The target was a DUF2190 family protein: MAKNQRYTHNRHISLTAPAGGAVSGNPYKIGQYVGVAQTSAAAGEKFTLWLDGSYDLTVTGTLTEGQAVYITGANALTATATGNYPFGVANAAKGTGSGVVEVAPFGKITNTAAL

The starting binder was an antibody Fv, its heavy (H:) and light (L:) chains each numbered sequentially: VH: QVQLQESGPGLVAPSQSLSITCTVSGFSLTDKTVNWVRQPPGKGLEWLGMILRHGNPEYNSALKSRLSISKDNSKSQVFLKMNSLHTDDTARYYCARSFIVGMAYWGQGTTVTVSS VL: DIVLTQSPASLSASVGETVTITCRASGNIHRYLAWYQQKQGKSPQLLVYYADRLKDGVPSRFSGSGSGTQYSLKINSLQPDDFGSYYCQHTFSSYTFGGGTKLEIK

A model of the two together, with the target as the first chain:
Amino acid sequence: MAKNQRYTHNRHISLTAPAGGAVSGNPYKIGQYVGVAQTSAAAGEKFTLWLDGSYDLTVTGTLTEGQAVYITGANALTATATGNYPFGVANAAKGTGSGVVEVAPFGKITNTAAL
Amino acid sequence: QVQLQESGPGLVAPSQSLSITCTVSGFSLTDKTVNWVRQPPGKGLEWLGMILRHGNPEYNSALKSRLSISKDNSKSQVFLKMNSLHTDDTARYYCARSFIVGMAYWGQGTTVTVSS
Amino acid sequence: DIVLTQSPASLSASVGETVTITCRASGNIHRYLAWYQQKQGKSPQLLVYYADRLKDGVPSRFSGSGSGTQYSLKINSLQPDDFGSYYCQHTFSSYTFGGGTKLEIK
């Protein structure tokens, strides 16, 4: 174990809630972190974001199993890549429109700008 | 027991400045966001601004040129200053702590009258 | 800035009736909406947050609903204690309140 190691795992992280606040169970992008809120907090207060696992989340658009899911600037999930950030993958197919599907977040992304 | 208590001047002349203090207990200002809201007599609620845990204020855009929100974490106090007062600034002034969405803990408010 | 239009501005109802108050946003507020009750001479009290979640201690005859730009507060079986003013507020961006709804006894 390296002497400078702070934690052996980083499955969740304490972050500052964005504008509007953080609501438990919702997806969020905070800088380069993408995940699902474990706790709720008012804007500017600490909340916990899960970076791994899978969650039943509402996504707009048609998805096939294993397809990439994207997150908008308003923290909504979509099948549409253009103008959005990578979020994770769909663990199951979903038809058109808005609906619930199991999604596995990437946890950390390299994108500093929307696609 | 979360409590907030406003203390203000009561009567202030036009063109002067308003200073109101919110004293809080039952929580730390290093952890929570506090808001300022006012209500003119017989009228609705108007959000003035808030101060985040790290001391960063956010303001109502229509009033921000006249507002200053600050705090002293060690004294558990939040401060509202408003410059260039008008008679239209007559209102009951509240401080309130943020909840997840909205504000769940309110002071009783303090009335400020702007009059010659 | 996203503005909230609350309707009706005033409303008369009898004890036992069911009423609905609406709040329309000028842009999508993504369910970041709260409802408050204010009785005359008192501080506002939070009833509902995140569009449809009831604050602890609030009677179950209150319920919120909506998404996008359209939100409602419903009060079933009005009680004498329910008369007063009601406000919506969004916290998505500008923290704006609606204009209020005064609920009066008929």
């Amino acid at each position: 174990m390296a002497k400078n190691q702070r934690y052996t795992h980083n499955r969740h992280i304490s972050l500052t809630a964005p504008a509007g606040g953080a609501v438990s169970g919702n997806p969020y992008k905070i800088g380069q972190y993408v995940g699902v809120a474990q706790t709720s907090a008012a804007a500017g207060e600490k909340f916990t974001l899960w970076l791994d696992g899978s969650y039943d989340l509402t996504v707009t658009g048609t998805l096939t199993e294993g397809q990439a899911v994207y997150i908008t600037g308003a923290n909504a999930l979509t099948a549409t890549a253009t103008g959005n950030y990578p979020f994770g993958v769909a663990n199951a197919a979903k038809g058109t429109g808005s609906g619930v599907v199991e999604v596995a977040p990437f946890g950390k992304i390299t994108n500093t700008a929307a696609l | 027991q979360v409590q907030l208590q406003e203390s203000g001047p009561g009567l202030v002349a036009p063109s002067q400045s308003l200073s109101i203090t919110c004293t809080v207990s039952g929580f730390s200002l290093t952890d929570k966001t506090v808001n300022w809201v006012r209500q003119p007599p017989g009228k609705g609620l108007e959000w003035l601004g808030m101060i985040l845990r790290h001391g960063n204020p956010e303001y109502n855009s229509a009033l921000k040129s006249r507002l200053s929100i600050s705090k002293d974490n060690s004294k558990s106090q939040v401060f509202l200053k408003m410059n260039s007062l008008h008679t239209d600034d007559t209102a009951r002034y509240y401080c309130a702590r943020s909840f997840i969405v909205g504000m769940a803990y309110w002071g009783q408010g303090t009335t400020v009258t702007v009059s010659s | 800035d996203i503005v909230l239009t609350q309707s009706p501005a005033s409303l008369s109802a009898s004890v036992g009736e069911t009423v609905t108050i609406t709040c329309r946003a000028s842009g999508n507020i993504h369910r970041y909406l709260a409802w408050y009750q204010q009785k005359q001479g008192k501080s506002p009290q939070l009833l509902v947050y995140y569009a449809d979640r009831l604050k602890d201690g609030v009677p179950s005859r209150f319920s919120g609903s909506g998404s996008g730009t359209q939100y409602s507060l419903k009060i079933n079986s009005l009680q004498p204690d329910d008369f007063g003013s009601y406000y919506c507020q969004h916290t998505f961006s500008s923290y704006t309140f609606g204009g209020g709804t005064k609920l009066e006894i008929k």

All structures and binding outcomes here were computed predictions, untested by experiment.

## Round 1: H:32, H:100 and L:95

Together, H:K32V, H:I100V and L:Y95N were expected to weaken binding severely. In the starting design, H:K32 had rested against target E45 and H:I100 against target S40, while L:Y95 grazed target G20 and A43. The variant could not be placed reliably, so contacts offered no explanation, and the starting design remained the baseline.

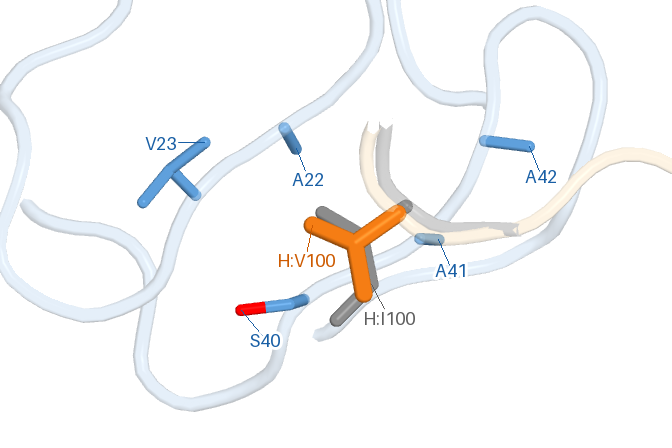
H:I100V overlaid on the earlier pose near target S40 to A42, with the old side chain gray, the new orange and the target blue. Each close-up shows one of several predicted models, with close polar atoms joined by dashes; the text goes by what most predictions agree on, which may be fewer bonds.

## Round 2: L:30

Introducing L:H30Y into CDR-L1 raised the predicted affinity. Both histidine and tyrosine lay against target A74, so the gain came without a new partner. The larger ring may have covered the alanine's methyl group more fully. The edit entered the baseline.

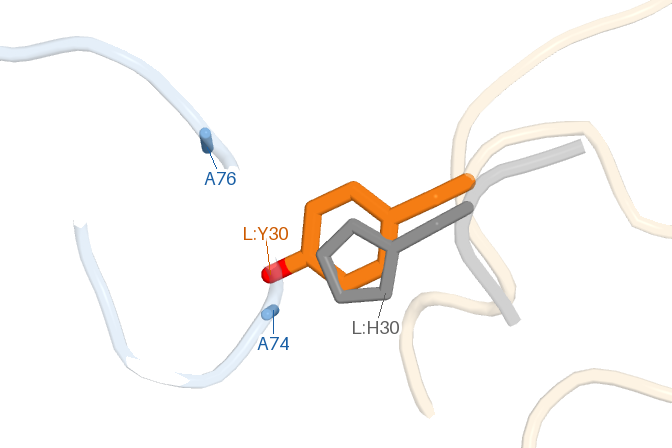
L:H30Y beside target A74 and A76.

## Round 3: H:52, H:100 and L:50

For H:L52V, H:I100K and L:Y50D, the computed verdict was a gain, and all were carried forward. In CDR-H3, H:K100 kept isoleucine's contact with target S40 and added a hydrogen bond to its backbone. In CDR-L2, L:D50 stayed against target V23 but bonded to S40 instead of N26. H:V52 touched target G44, as leucine had.

Elsewhere, H:M50 met target A43, and L:Y30 and L:Y32 gained hydrogen bonds to target N26 and G21, respectively. H:K32 left target E45, L:Y30 left A74, and L:T91 lost its backbone bond to G20. Polar groups converging on S40 plausibly helped, although this round could not apportion the credit.

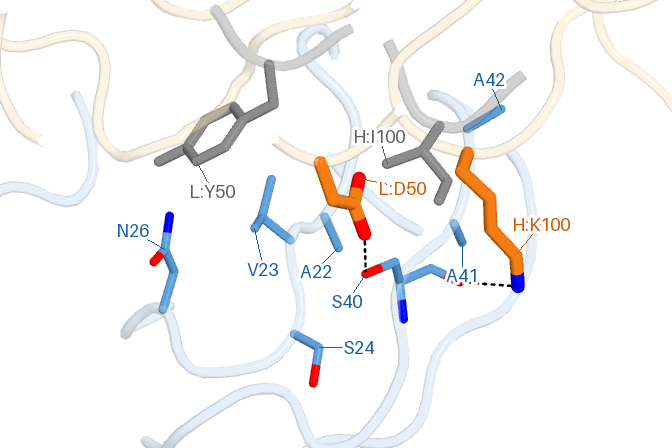
H:I100K and L:Y50D around target V23, N26 and S40.

## Round 4: H:53 and H:99

With H:R53T and H:F99Y, the modelled complex stayed about as strong as before. Threonine preserved the hydrogen bond to the target's G44 backbone, giving up arginine's packing against G44 and K46 but also its like-charge encounter with K46. These effects may have cancelled. H:F99 had only brushed target A42, and tyrosine found no lasting partner. The baseline was kept.

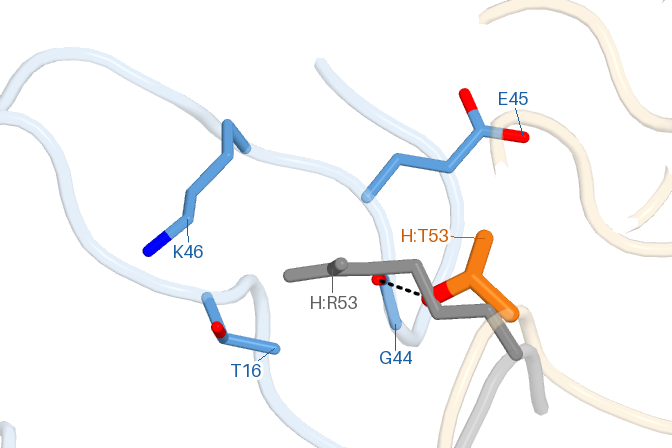
H:R53T near target G44, E45 and K46.

## Round 5: H:52, H:53 and H:100

For the H:V52Y, H:R53I and H:K100I variant, predicted binding deteriorated sharply. The edits put a bulky ring where valine had met target G44 and replaced residues bonded to the G44 and S40 backbones with hydrocarbon side chains. No dependable pose emerged to show which mattered, and none was retained.

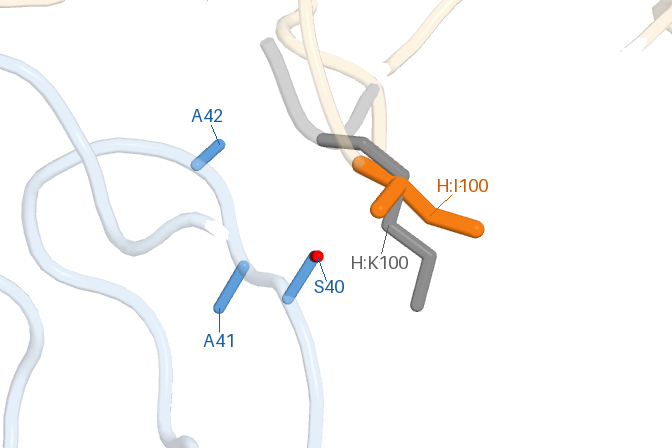
H:K100I overlaid on the earlier pose beside target S40, A41 and A42.

## Round 6: H:100

H:K100I alone was expected to weaken binding greatly. Isoleucine still touched target S40 but could not donate a side-chain hydrogen bond to its backbone. Meanwhile, L:Y95 switched its bond from the backbone of target A19 to that of G20. This isolated reversal suggested that lysine's polar tip supplied something packing could not, and H:K100 stayed.

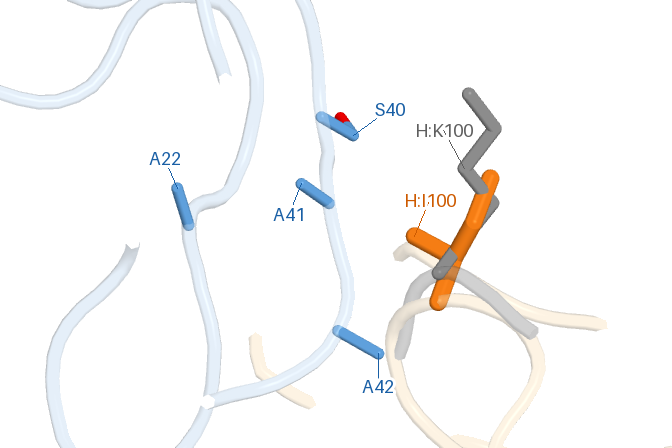
H:K100I with target A22 and S40 to A42.

## Round 7: H:54 and L:92

Introducing H:H54N and L:F92Y increased the predicted affinity, and both joined the baseline. In CDR-L3, phenylalanine had leaned on target A74, whereas tyrosine, with its added hydroxyl, hydrogen-bonded to that residue's backbone. Neither residue at H:54 engaged the target steadily. L:F92Y was therefore the likelier contributor, though it was never tested alone.

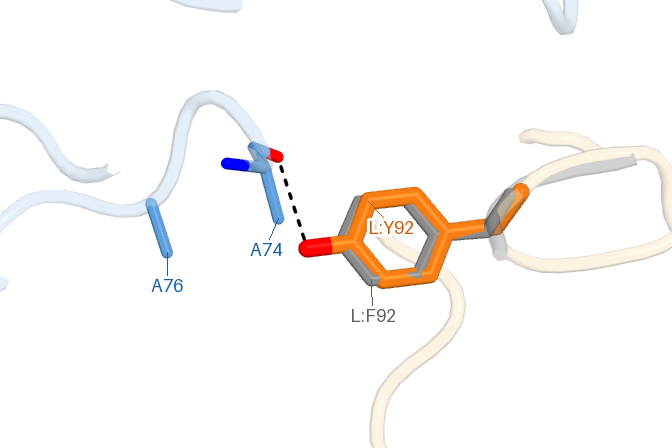
L:F92Y next to target A74 and A76.

## Round 8: H:33, H:101 and L:91

On H:T33S, H:V101G and L:T91V, the computed verdict was a large loss. Serine kept threonine's bond to the target's A43 backbone, but the main-chain bond to E45 disappeared. Glycine gave up light contacts with target G20, A22 and V23. Valine, shaped like threonine but lacking its hydroxyl, lost the bond to G20 and scarcely reached it. A new salt bridge between H:K32 and target E45 evidently did not compensate, and the baseline stood.

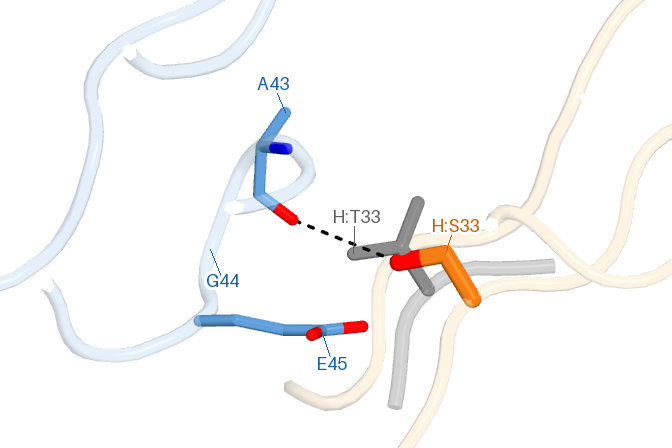
H:T33S alongside target A43, G44 and E45.

## Round 9: H:53, L:31 and L:50

Owing to H:R53M, L:R31Y and L:D50F, the modelled complex weakened drastically. H:R53 had bonded to target G44 and L:D50 to S40, while L:R31 only skimmed V23. Methionine and phenylalanine are poor substitutes for such polar groups, but without a trustworthy pose the cause remained uncertain. The edits were dropped.

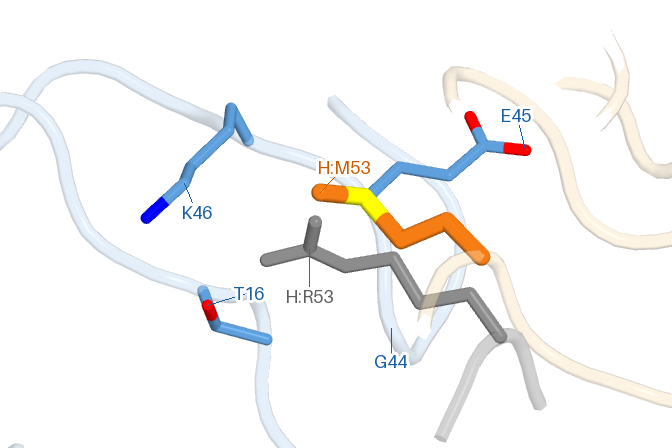
H:R53M near target T16, G44 and K46.

## Round 10: H:33 and L:95

For the H:T33R and L:Y95F variant, predicted binding fell far below the baseline, which was retained. Arginine lay against target A43 without threonine's hydrogen bonds to A43 and E45. Phenylalanine lost tyrosine's bond to the target's G20 backbone and most of its contact there. Each edit removed a hydroxyl facing the target's main chain, so either could have been costly.

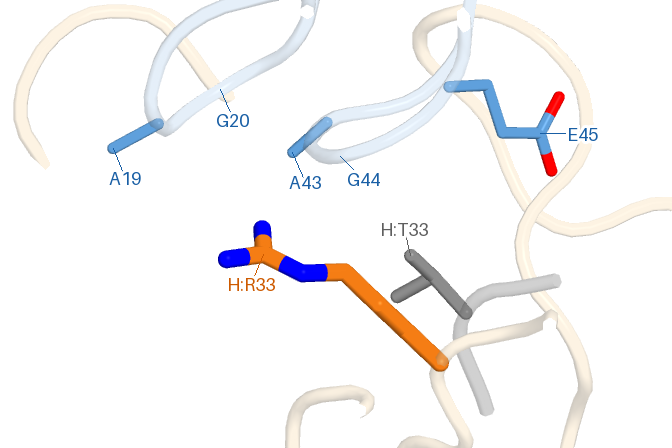
H:T33R among target G20, A43 and E45.

## Round 11: H:100 and L:50

The paired reversal H:K100I and L:D50Y was expected to weaken binding considerably and was not adopted. Both positions lost their hydrogen bonds to target S40. Earlier contacts returned, including L:Y50 with target N26 and L:Y30 with A74, but apparently could not replace the polar grip on S40.

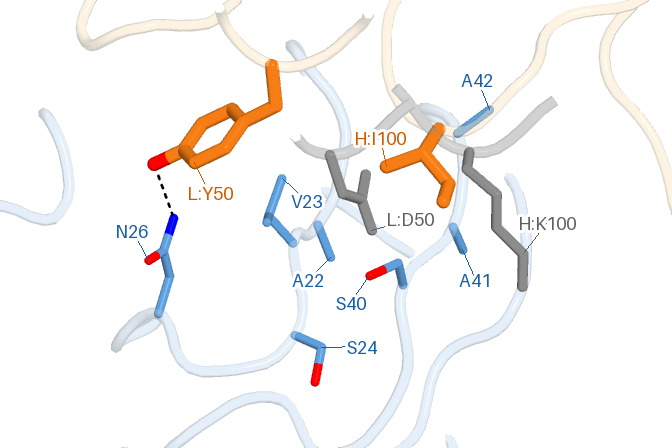
H:K100I and L:D50Y with target V23, N26 and S40.

## Round 12: H:98

Introducing H:S98E into CDR-H3 lowered the predicted affinity. Serine had lightly touched target A42 and E45. Glutamate settled against A42, H:K100 gained a backbone bond to A42, and H:K32 formed a salt bridge with E45. These added contacts did not explain the loss, although placing a carboxylate near E45 may have carried a cost. Serine was kept.

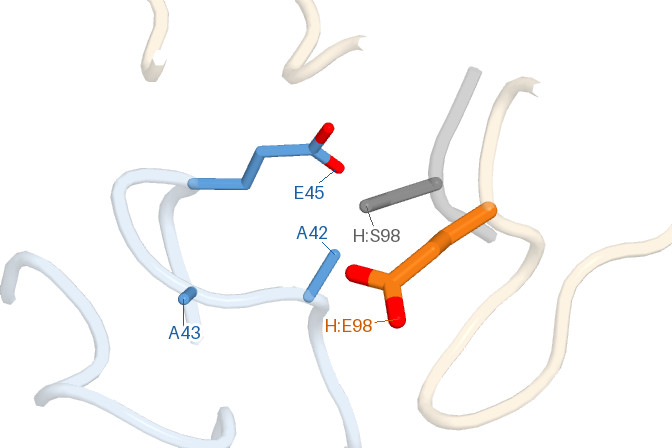
H:S98E beside target A42, A43 and E45.

## Round 13: H:98 and L:31

H:S98L with L:R31P drew a computed verdict of heavy loss, leaving the baseline unchanged. Both original residues had only marginal target contacts, and the variant had no reliable placement. Leucine might have crowded a site suited to serine, or proline might have distorted CDR-L1.

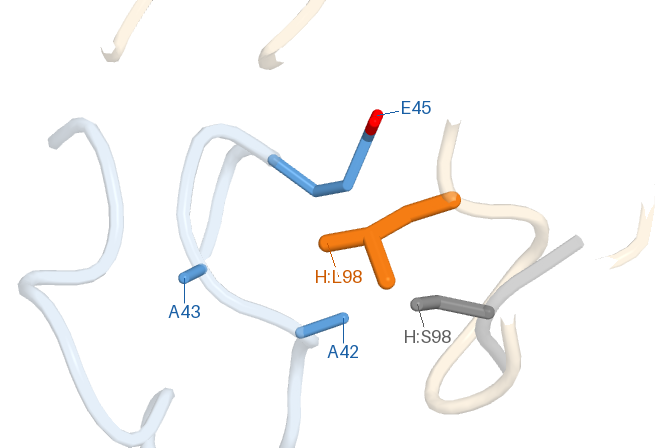
H:S98L near target A42, A43 and E45.

## Round 14: H:53, L:30 and L:32

Owing to H:R53Y, L:Y30G and L:Y32H, the predicted complex became much weaker. H:Y53 touched target G44 without arginine's hydrogen bond. L:G30 kept the main-chain bond to target N26 but lost the ring's contact with A76. L:H32 still engaged target V23 and Y28, but bonded to G20 instead of G21 and covered neither glycine. L:T91 and L:Y95 also loosened from G20, suggesting a poorer fit around that loop. No edit was kept.

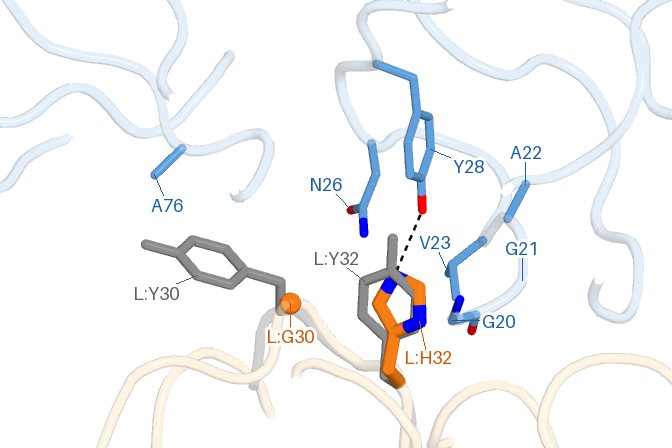
L:Y32H and L:Y30G among target G20, G21, N26, Y28 and A76.

## Round 15: H:53 and L:30

For the H:R53Y and L:Y30N variant, modelled binding declined, and the baseline held. The bond to target G44 and the contact with A76 were again lost, and H:M50 and H:V52 slipped from target A43 and G44, respectively. The milder decline than in round 14 was consistent with a role for L:Y32, although L:30 also differed.

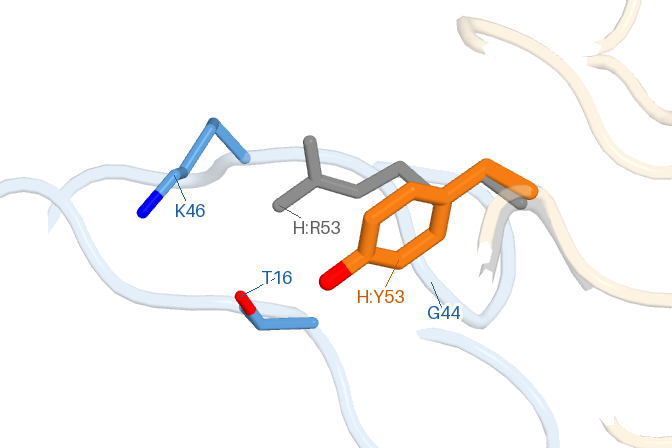
H:R53Y beside target T16, G44 and K46.

## What the predictions favored

The best design came from round 7 and carried H:L52V, H:H54N, H:I100K, L:H30Y, L:Y50D and L:F92Y. It had a confidently modelled interface and far better predicted binding than the start.

Its sequence was: VH: QVQLQESGPGLVAPSQSLSITCTVSGFSLTDKTVNWVRQPPGKGLEWLGMIVRNGNPEYNSALKSRLSISKDNSKSQVFLKMNSLHTDDTARYYCARSFKVGMAYWGQGTTVTVSS VL: DIVLTQSPASLSASVGETVTITCRASGNIYRYLAWYQQKQGKSPQLLVYDADRLKDGVPSRFSGSGSGTQYSLKINSLQPDDFGSYYCQHTYSSYTFGGGTKLEIK

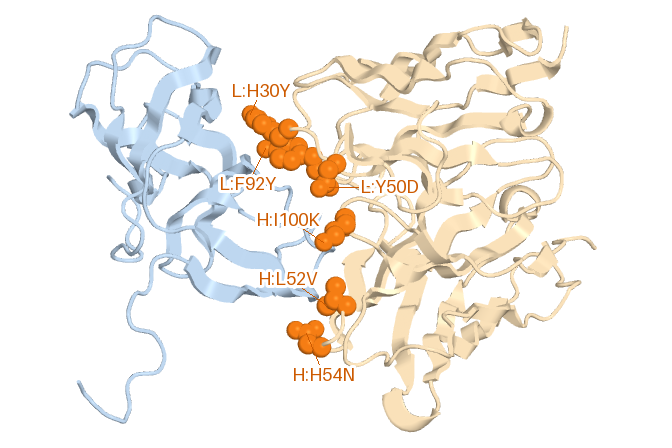
The final complex, with the target pale blue, the binder pale orange and the side chains changed from the start as orange spheres.

Against this glycine- and alanine-rich surface, the predictions favored side chains able to hydrogen-bond to exposed backbone. The clearest case was lysine at H:100, which met target S40 alongside aspartate at L:50. Grouped edits also supported hydroxyl-bearing residues: H:T33 at target A43, L:T91 and L:Y95 at G20, and L:Y92 at A74. Tyrosine was preferred at L:30, near target A76, and probably at L:32, over G20, G21, V23 and Y28.

At H:53, arginine or threonine preserved the bond to target G44, while H:M50 and H:V52 supplied nonpolar packing around A43. The predictions disfavored glutamate at H:98 and, most consistently, designs that exchanged hydrogen-bonding side chains for ones offering only packing.